Mutating a minibinder against HypA

An exposed β-strand beside a helix poses a mixed chemical problem. Backbone groups need hydrogen-bond partners, nonpolar side chains favor burial, and acidic ones are costly to strip of water without compensation. The hydrogenase maturation factor HypA from Deferribacterales presents such a surface, and a binder has to reconcile these demands.

Target sequence: MHEVGIAQNILDIAVESALNNKAEIINKIHVKIGRLAAVENDALLFAFDALKEGTIAANALLKIEDIPIKGRCTDCKHEDFYDEMFFSCKKCGSYKVELLTGEELNITEIEVD

Starting minibinder, 71 residues: QLILRIFFFRADGGNTVTLRLTVRRRDGSETRPLRATVDADSLDYYYYDDDISADDAAWLRRIARKYLRLR

Predicted starting complex, target first:
């Protein structure tokens, strides 16, 4: 998914939600982005800043929360954080690690007036 | 000032996504949640609370479609 398309979708959701609730301006849009979501934060911010012009989000801040990779070993139940996609349990060495977080790409909050 | 809270819930790692929307007012009160459930693969399945208005249902469908493009 290209960052321009993602930014456009974020903006569309925020604007439609604000208008549906009779708001006149968007001040902030909060998003969670997991490290496995394949999104470059700087590219997303650049695209958002370009696309927001002329909308009720023209002065809005896009606030990104980076979500780490968290996994749970299905053999020993140990939970831990990981830096990359291919990993083994840090406690027992099993490759049977279930992802708990890291794939997020969602809006969580829109602040409006 | 309003705060629009949009929560996305992945149902059991399956093909459905539940969207829950609330509005928090300045005094800390929140509206009753508006809910939609969408099949991420087909985009044909929606679940709404029984007393949802036609306008709110249309809004939730549009938001759910946009959310699925985000993913």
């Amino acid at each position: 998914m290209h960052e321009v398309g993602i930014a456009q979708n974020i903006l569309d959701i925020a604007v439609e939600s604000a208008l549906n609730n009779k708001a006149e301006i968007i001040n902030k849009i909060h998003v969670k982005i997991g490290r496995l979501a394949a999104v470059e934060n700087d590219a997303l911010l650049f695209a958002f800043d370009a696309l927001k012009e002329g909308t009720i989000a023209a002065n809005a801040l896009l606030k990104i929360e980076d979500i780490p990779i968290k996994g749970r070993c299905t053999d020993c139940k140990h939970e831990d954080f990981y830096d990359e996609m291919f990993f083994s349990c840090k406690k027992c060495g099993s490759y049977k690690v279930e992802l708990l977080t890291g794939e997020e790409l969602n809006i969580t909050e829109i602040e409006v007036d | 000032q309003l705060i629009l809270r949009i929560f996305f819930f992945r149902a059991d790692g399956g093909n459905t996504v539940t969207l829950r929307l609330t509005v928090r007012r300045r005094d800390g009160s929140e509206t009753r949640p508006l809910r939609a459930t969408v099949d991420a693969d087909s985009l044909d399945y929606y679940y709404y609370d029984d007393d949802i208005s036609a306008d709110d249902a249309a809004w939730l469908r549009r938001i759910a479609r946009k959310y699925l493009r985000l993913r």

All structures and outcomes here are computed, and none has been confirmed by experiment. Each candidate adds two mutations to the current lead and is compared with it. Mutations always refer to the binder. The first lead is the starting design, which the prediction cannot place on the target with confidence.

1. F8L/K66R ranks about level with the starting design. It trades an aromatic ring for a smaller aliphatic group in the binder's first strand and keeps a positive charge in its helix. Neither design has a reliable pose, so there are no contacts to compare, and the lead stays.

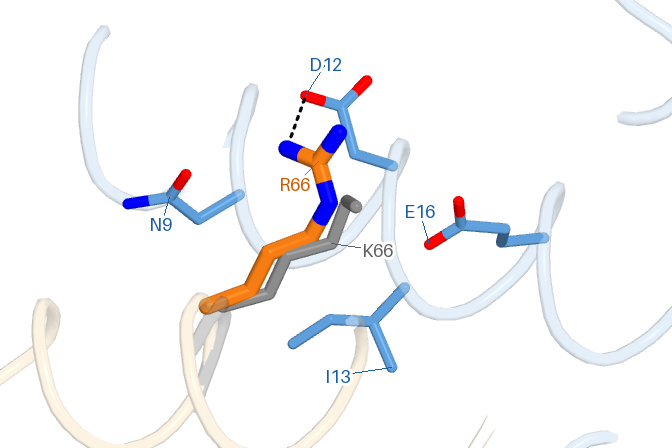
K66R with target N9, D12, I13 and E16; close-ups show the old side chain in gray, the new one in orange and target residues in blue. In every panel, a dashed line is a polar contact in that particular model; the description keeps to bonds found in a majority of the models.

2. I3H/W59R is disfavored by the calculation and is dropped. Both mutations replace hydrophobic side chains with more polar ones, one in the first strand and one in the helix. With the placement still uncertain, contacts cannot explain the decline.

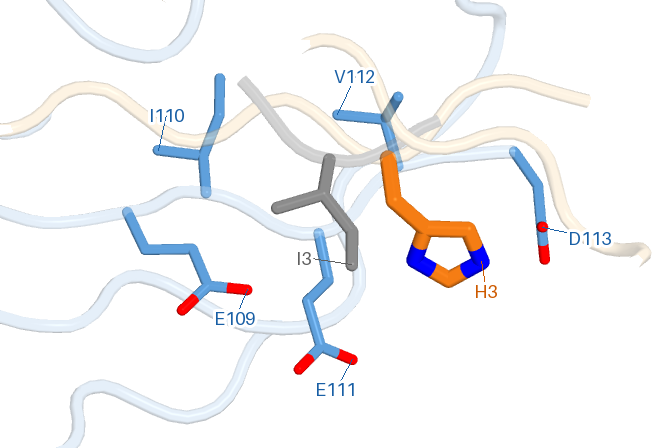
I3H with target E109, I110, E111, V112 and D113.

3. Q1K/Y67W leaves the prediction essentially unchanged. A positive side chain at the binder's N-terminus and a larger ring in its helix yield no dependable pose, and neither is kept.

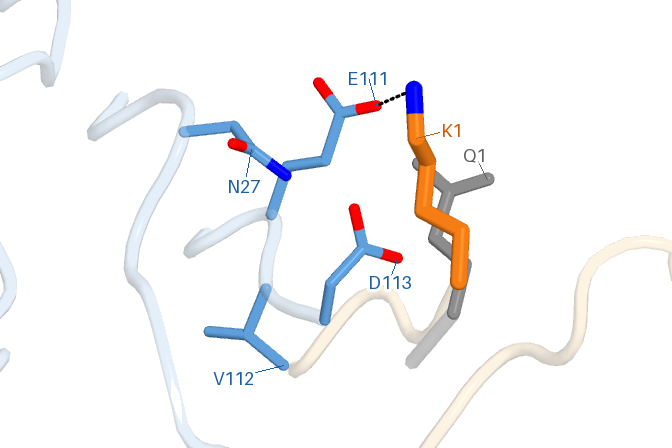
Q1K with target N27, E111, V112 and D113.

4. L4I/W59F is expected to be a far stronger binder and becomes the current lead. A confident pose now appears. In the binder's first strand, I4 packs against target S17, N21 and V112 and forms a backbone hydrogen bond with target I110. In the binder's helix, F59 rests on target E16, S17 and N20. β-branched isoleucine suits a strand, and phenylalanine may fit the helical surface more easily than tryptophan, but their contributions cannot be separated.

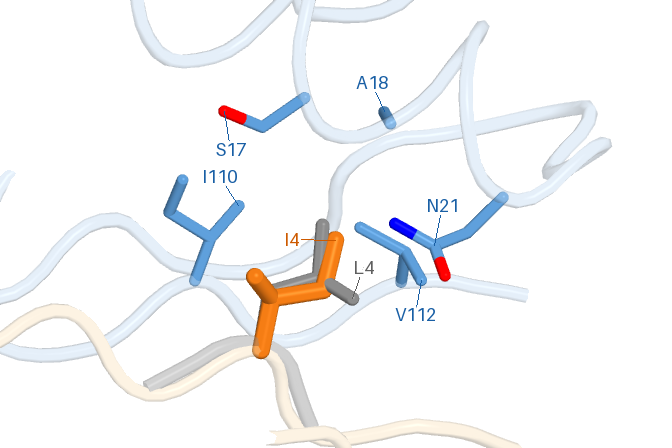
L4I with target S17, A18, N21, I110 and V112.

5. Q1F/L70N scores about the same as the lead and is set aside. Binder position 1 bonds to target D113 through its backbone, which phenylalanine can do as well as glutamine. In the helix, L70 touches target I6 and N9, whereas N70 keeps only N9. Binder R71 also loses its hydrogen bond to the backbone of target E103, with little net effect.

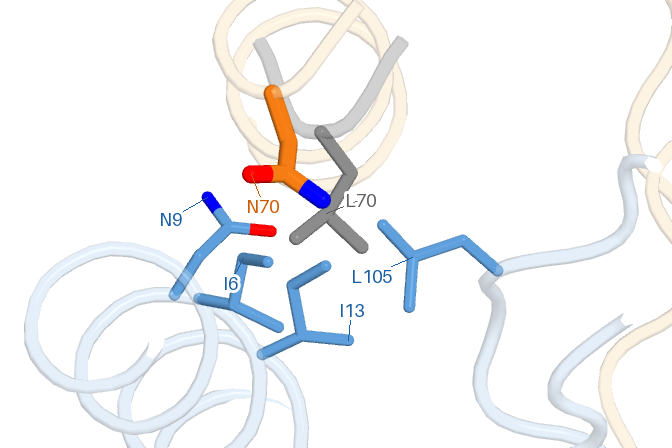
L70N with target I6, N9, I13 and L105.

6. L2R/I6L comes out ahead in the prediction, and both mutations are carried forward. Binder R2 retains leucine's packing and backbone pairing with target V112, while its polar tip adds a hydrogen bond to the backbone of target N21. Binder L6 keeps the backbone bond to target T108 and gains packing on I107. Binder I4 also picks up packing on target I110, although Q1 loses its bond to D113. Either mutation could account for the gain.

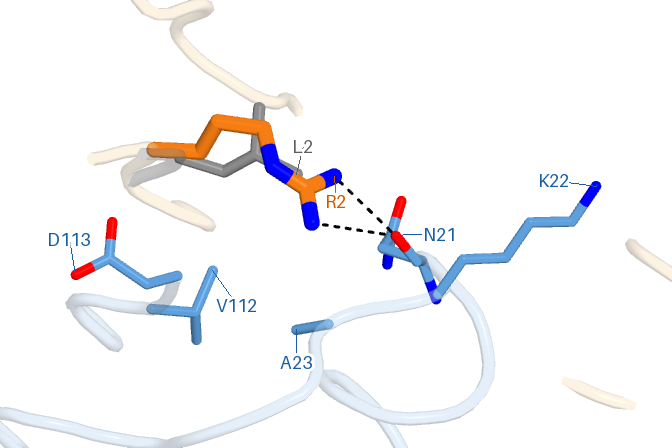
L2R with target N21, K22, A23, V112 and D113.

7. With I3H/R62A, the modelled interaction gets much weaker, so the lead stands. Binder I3 lies against target E109, but histidine finds no steady contact. Binder R62 packs on target E16 and forms a salt bridge with it, while alanine hardly reaches it. Binder R2 and I4 also lose packing on target V112 and I110, respectively, suggesting that strand and helix both loosen.

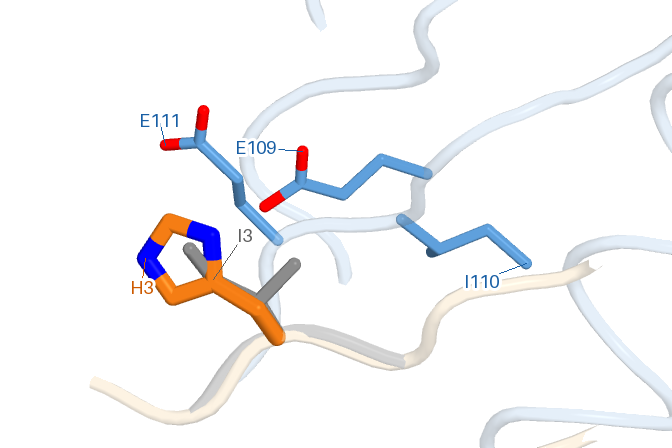
I3H with target E109, I110 and E111.

8. R2E/I4N scores below the lead and is discarded. Binder E2 holds none of arginine's contacts with target N21 and V112. Binder N4 gives up isoleucine's packing, and its backbone pairs with target V112 instead of I110. The pose shifts: binder I3 moves from target E109 to N21 and V112, and L6 leaves I107 and T108. A polar residue at position 4 may be unable to hold the strand in register.

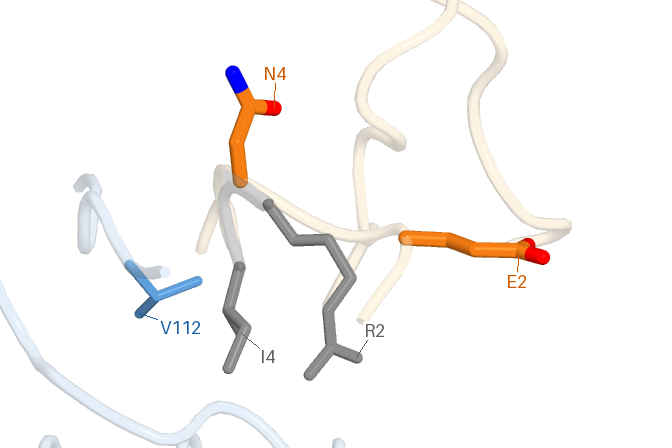
I4N and R2E with target V112, with the old binder superimposed on the new pose.

9. F59W/I63A falls far behind in the prediction and is not kept. Binder W59 touches target E16, S17 and N20, just as phenylalanine does. The clearer change is at binder position 63, where isoleucine covers target I13 and E16 but alanine only grazes I13. Binder K66 moves its salt bridge from target E16 to D12, and D56 gains a hydrogen bond to target N20. Lost hydrophobic cover is a plausible cause, though the larger ring may also cost something.

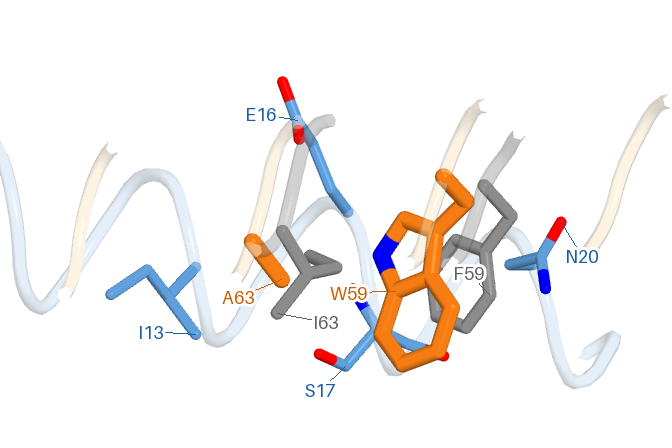
F59W and I63A with target I13, E16, S17 and N20.

10. R62M/R69K is expected to be a weaker binder, and the lead is retained. Binder M62 still packs on target E16 but cannot form a salt bridge. Binder position 69 only brushes target N9 with either side chain. Binder I63 loses its packing on E16, and K66 again turns from E16 to D12. Leaving that glutamate without either positive partner probably explains the decline.

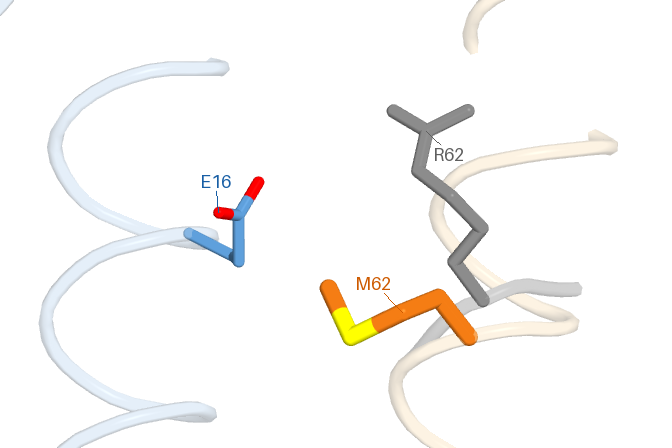
R62M with target E16.

11. I4Y/K66A is strongly disfavored by the calculation and is dropped. Binder Y4 makes only glancing contact with target I110, E111 and V112, losing isoleucine's packing and backbone bond. Binder R2 and I3 lose contacts too, as if the ring were too bulky for the strand to seat. In the helix, A66 keeps target I13 but gives up lysine's contacts with N9, D12 and E16.

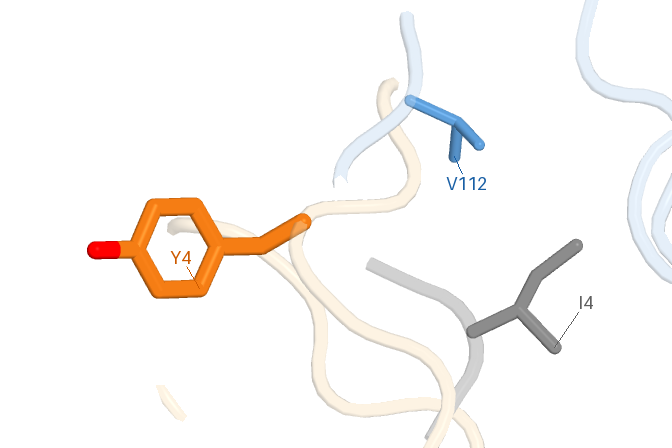
I4Y with target V112, with the old binder superimposed on the new pose.

12. L6Q/F59L scores far below the lead, which stays in place. The binder no longer has a confident pose. In the lead, L6 packs on target I107 and pairs with T108, while F59 spans target E16, S17 and N20. A polar amide in the strand's hydrophobic face and the loss of a flat ring could each contribute.

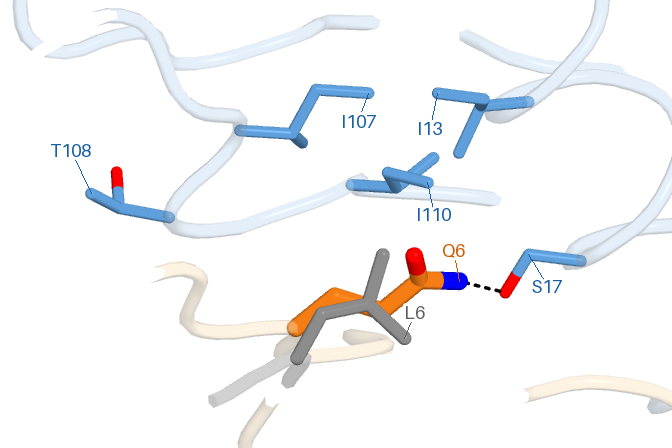
L6Q with target I13, S17, I107, T108 and I110.

13. K66A/L70M is favored by the calculation and becomes the current lead. Binder A66 sits against target N9 and I13, without lysine's salt bridge to E16. Binder M70 keeps leucine's contacts with target I6 and N9 and extends to L105. Binder L6 gains packing on target I110, F8 gains I13, and R71 bonds to the backbone of L105, although I63 loses E16. A small residue paired with a long, flexible one may let the helix settle more snugly. Since K66A is tolerated here, I4Y is the likelier cause of the drop in candidate 11.

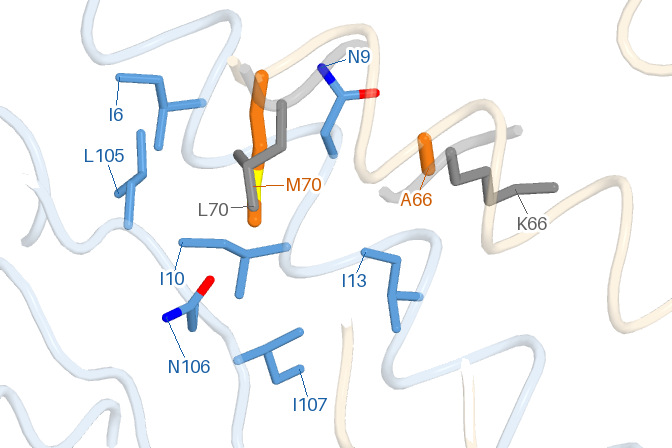
L70M and K66A with target I6, N9, I10, I13, L105, N106 and I107.

14. I63L/R71Q makes little difference to the prediction and is not adopted. Binder L63 still covers target I13 and adds E16, while Q71 preserves arginine's hydrogen bond to the backbone of target L105. Binder A66 and M70 lose packing on target N9 and I6, respectively. Each replacement seems to retain the chemistry its position needs.

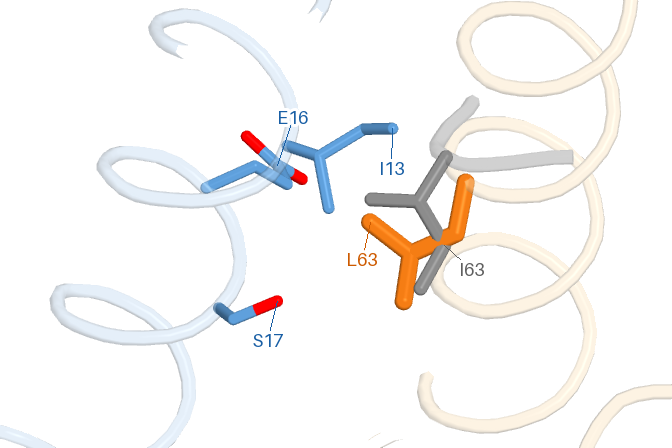
I63L with target I13, E16 and S17.

15. For Q1I/R71L, the modelled interaction gets weaker, and the lead is unchanged. Binder I1 matches glutamine's packing on target E111 and its backbone bond to D113. Binder L71 has no side-chain donor and loses the bond to target L105, the likelier source of the decline. Binder A66 also loses target N9, and new contacts from binder R2 to target A23 and binder Y67 to target N106 do not compensate.

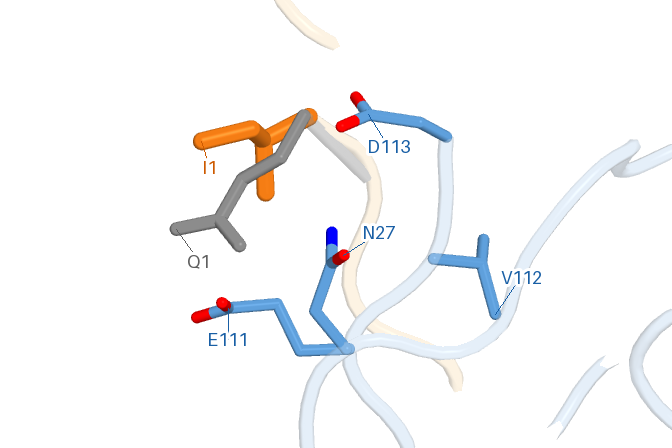
Q1I with target N27, E111, V112 and D113.

16. I4T/L6I comes out behind in the prediction and is discarded. The strand slips by two residues: binder T4 pairs with target V112 instead of I110, and binder I6 with I110 instead of T108. Binder I6 takes over packing on target S17 and I110, while R2 trades its bonds to target N21 and V112 for a salt bridge with E24. The slip echoes candidate 8, again suggesting that a small polar residue at position 4 is a poor anchor.

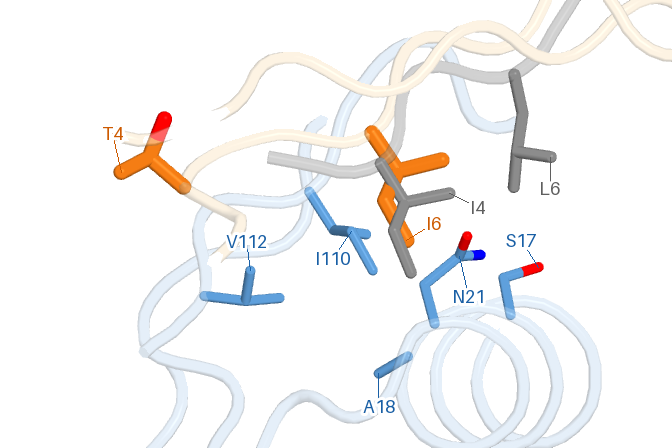
L6I and I4T with target S17, A18, N21, I110 and V112, with the old binder superimposed on the new pose.

17. R5E/R32K scores roughly level with the lead and is not kept. Binder E5 replaces a salt bridge to target E109 with a nearby like charge, and binder position 32 has no steady contact with either side chain. Binder V23 and M70 gain packing on target N21 and N106, respectively. The contacts do not clearly explain why the charge reversal costs so little.

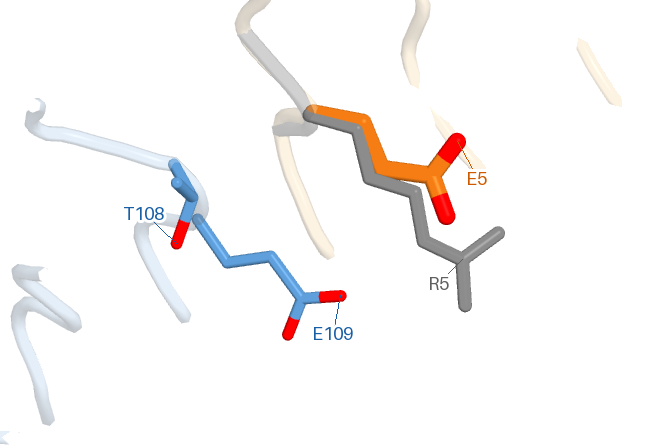
R5E with target T108 and E109.

18. L34R/R71Q is about even with the lead in the calculation, so the lead remains. In the binder's third strand, L34 scarcely meets target N20, whereas R34 hydrogen-bonds to N20 and N21. Binder Q71 again holds the backbone of target L105. Binder I63 and Y67 gain contacts, but L6, F8 and A66 each lose some packing, which may offset the new bonds.

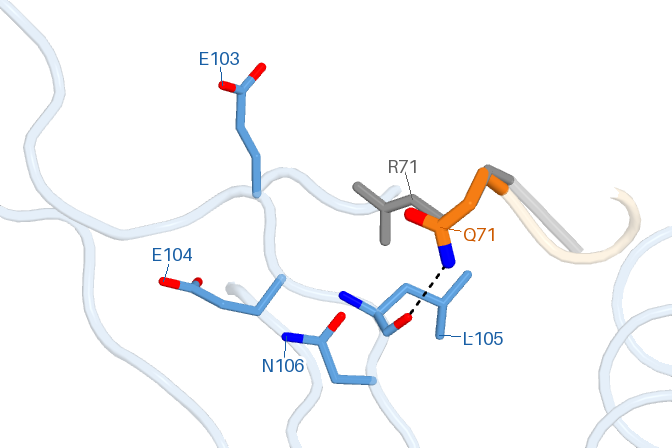
R71Q with target E103, E104, L105 and N106.

The best design overall is candidate 13, which carries L2R/L4I/I6L/W59F/K66A/L70M. It has a confidently modelled interface and is predicted to bind far more strongly than the starting design.

Final sequence: QRIIRLFFFRADGGNTVTLRLTVRRRDGSETRPLRATVDADSLDYYYYDDDISADDAAFLRRIARAYLRMR

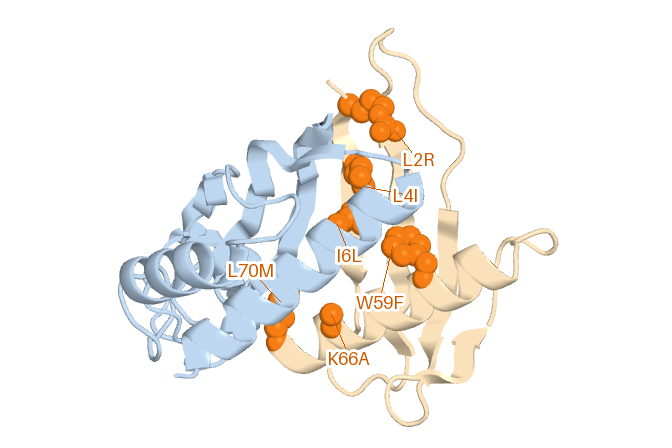
The final complex, with the target in pale blue, the binder in pale orange and side chains that differ from the start as orange spheres.

For this target, the predictions favor a binder that pairs a strand with the target's strand and lays a helix against its helix. Binder positions 2, 4 and 6 make backbone bonds to target V112, I110 and T108. The preferred set is arginine at 2, long enough to reach the backbone of target N21, with isoleucine at 4 and leucine at 6 for hydrophobic packing. Isoleucine at 3 adds contact with target E109.

Along the binder's helix, the predictions favor phenylalanine at 59, arginine at 62 to pair with target E16, and isoleucine or leucine at 63 to cover target I13. Alanine at 66 and methionine at 70 do well together, and position 71 appears to need a hydrogen-bond donor for the backbone of target L105. Binder positions 1, 5 and 32 look more permissive.

The changes to avoid are polar or bulky aromatic residues at 4, a polar residue at 6, a very small residue at 63, and removal of the charge at 62. Because all mutations come in pairs, these preferences for individual positions remain inferences from the predictions.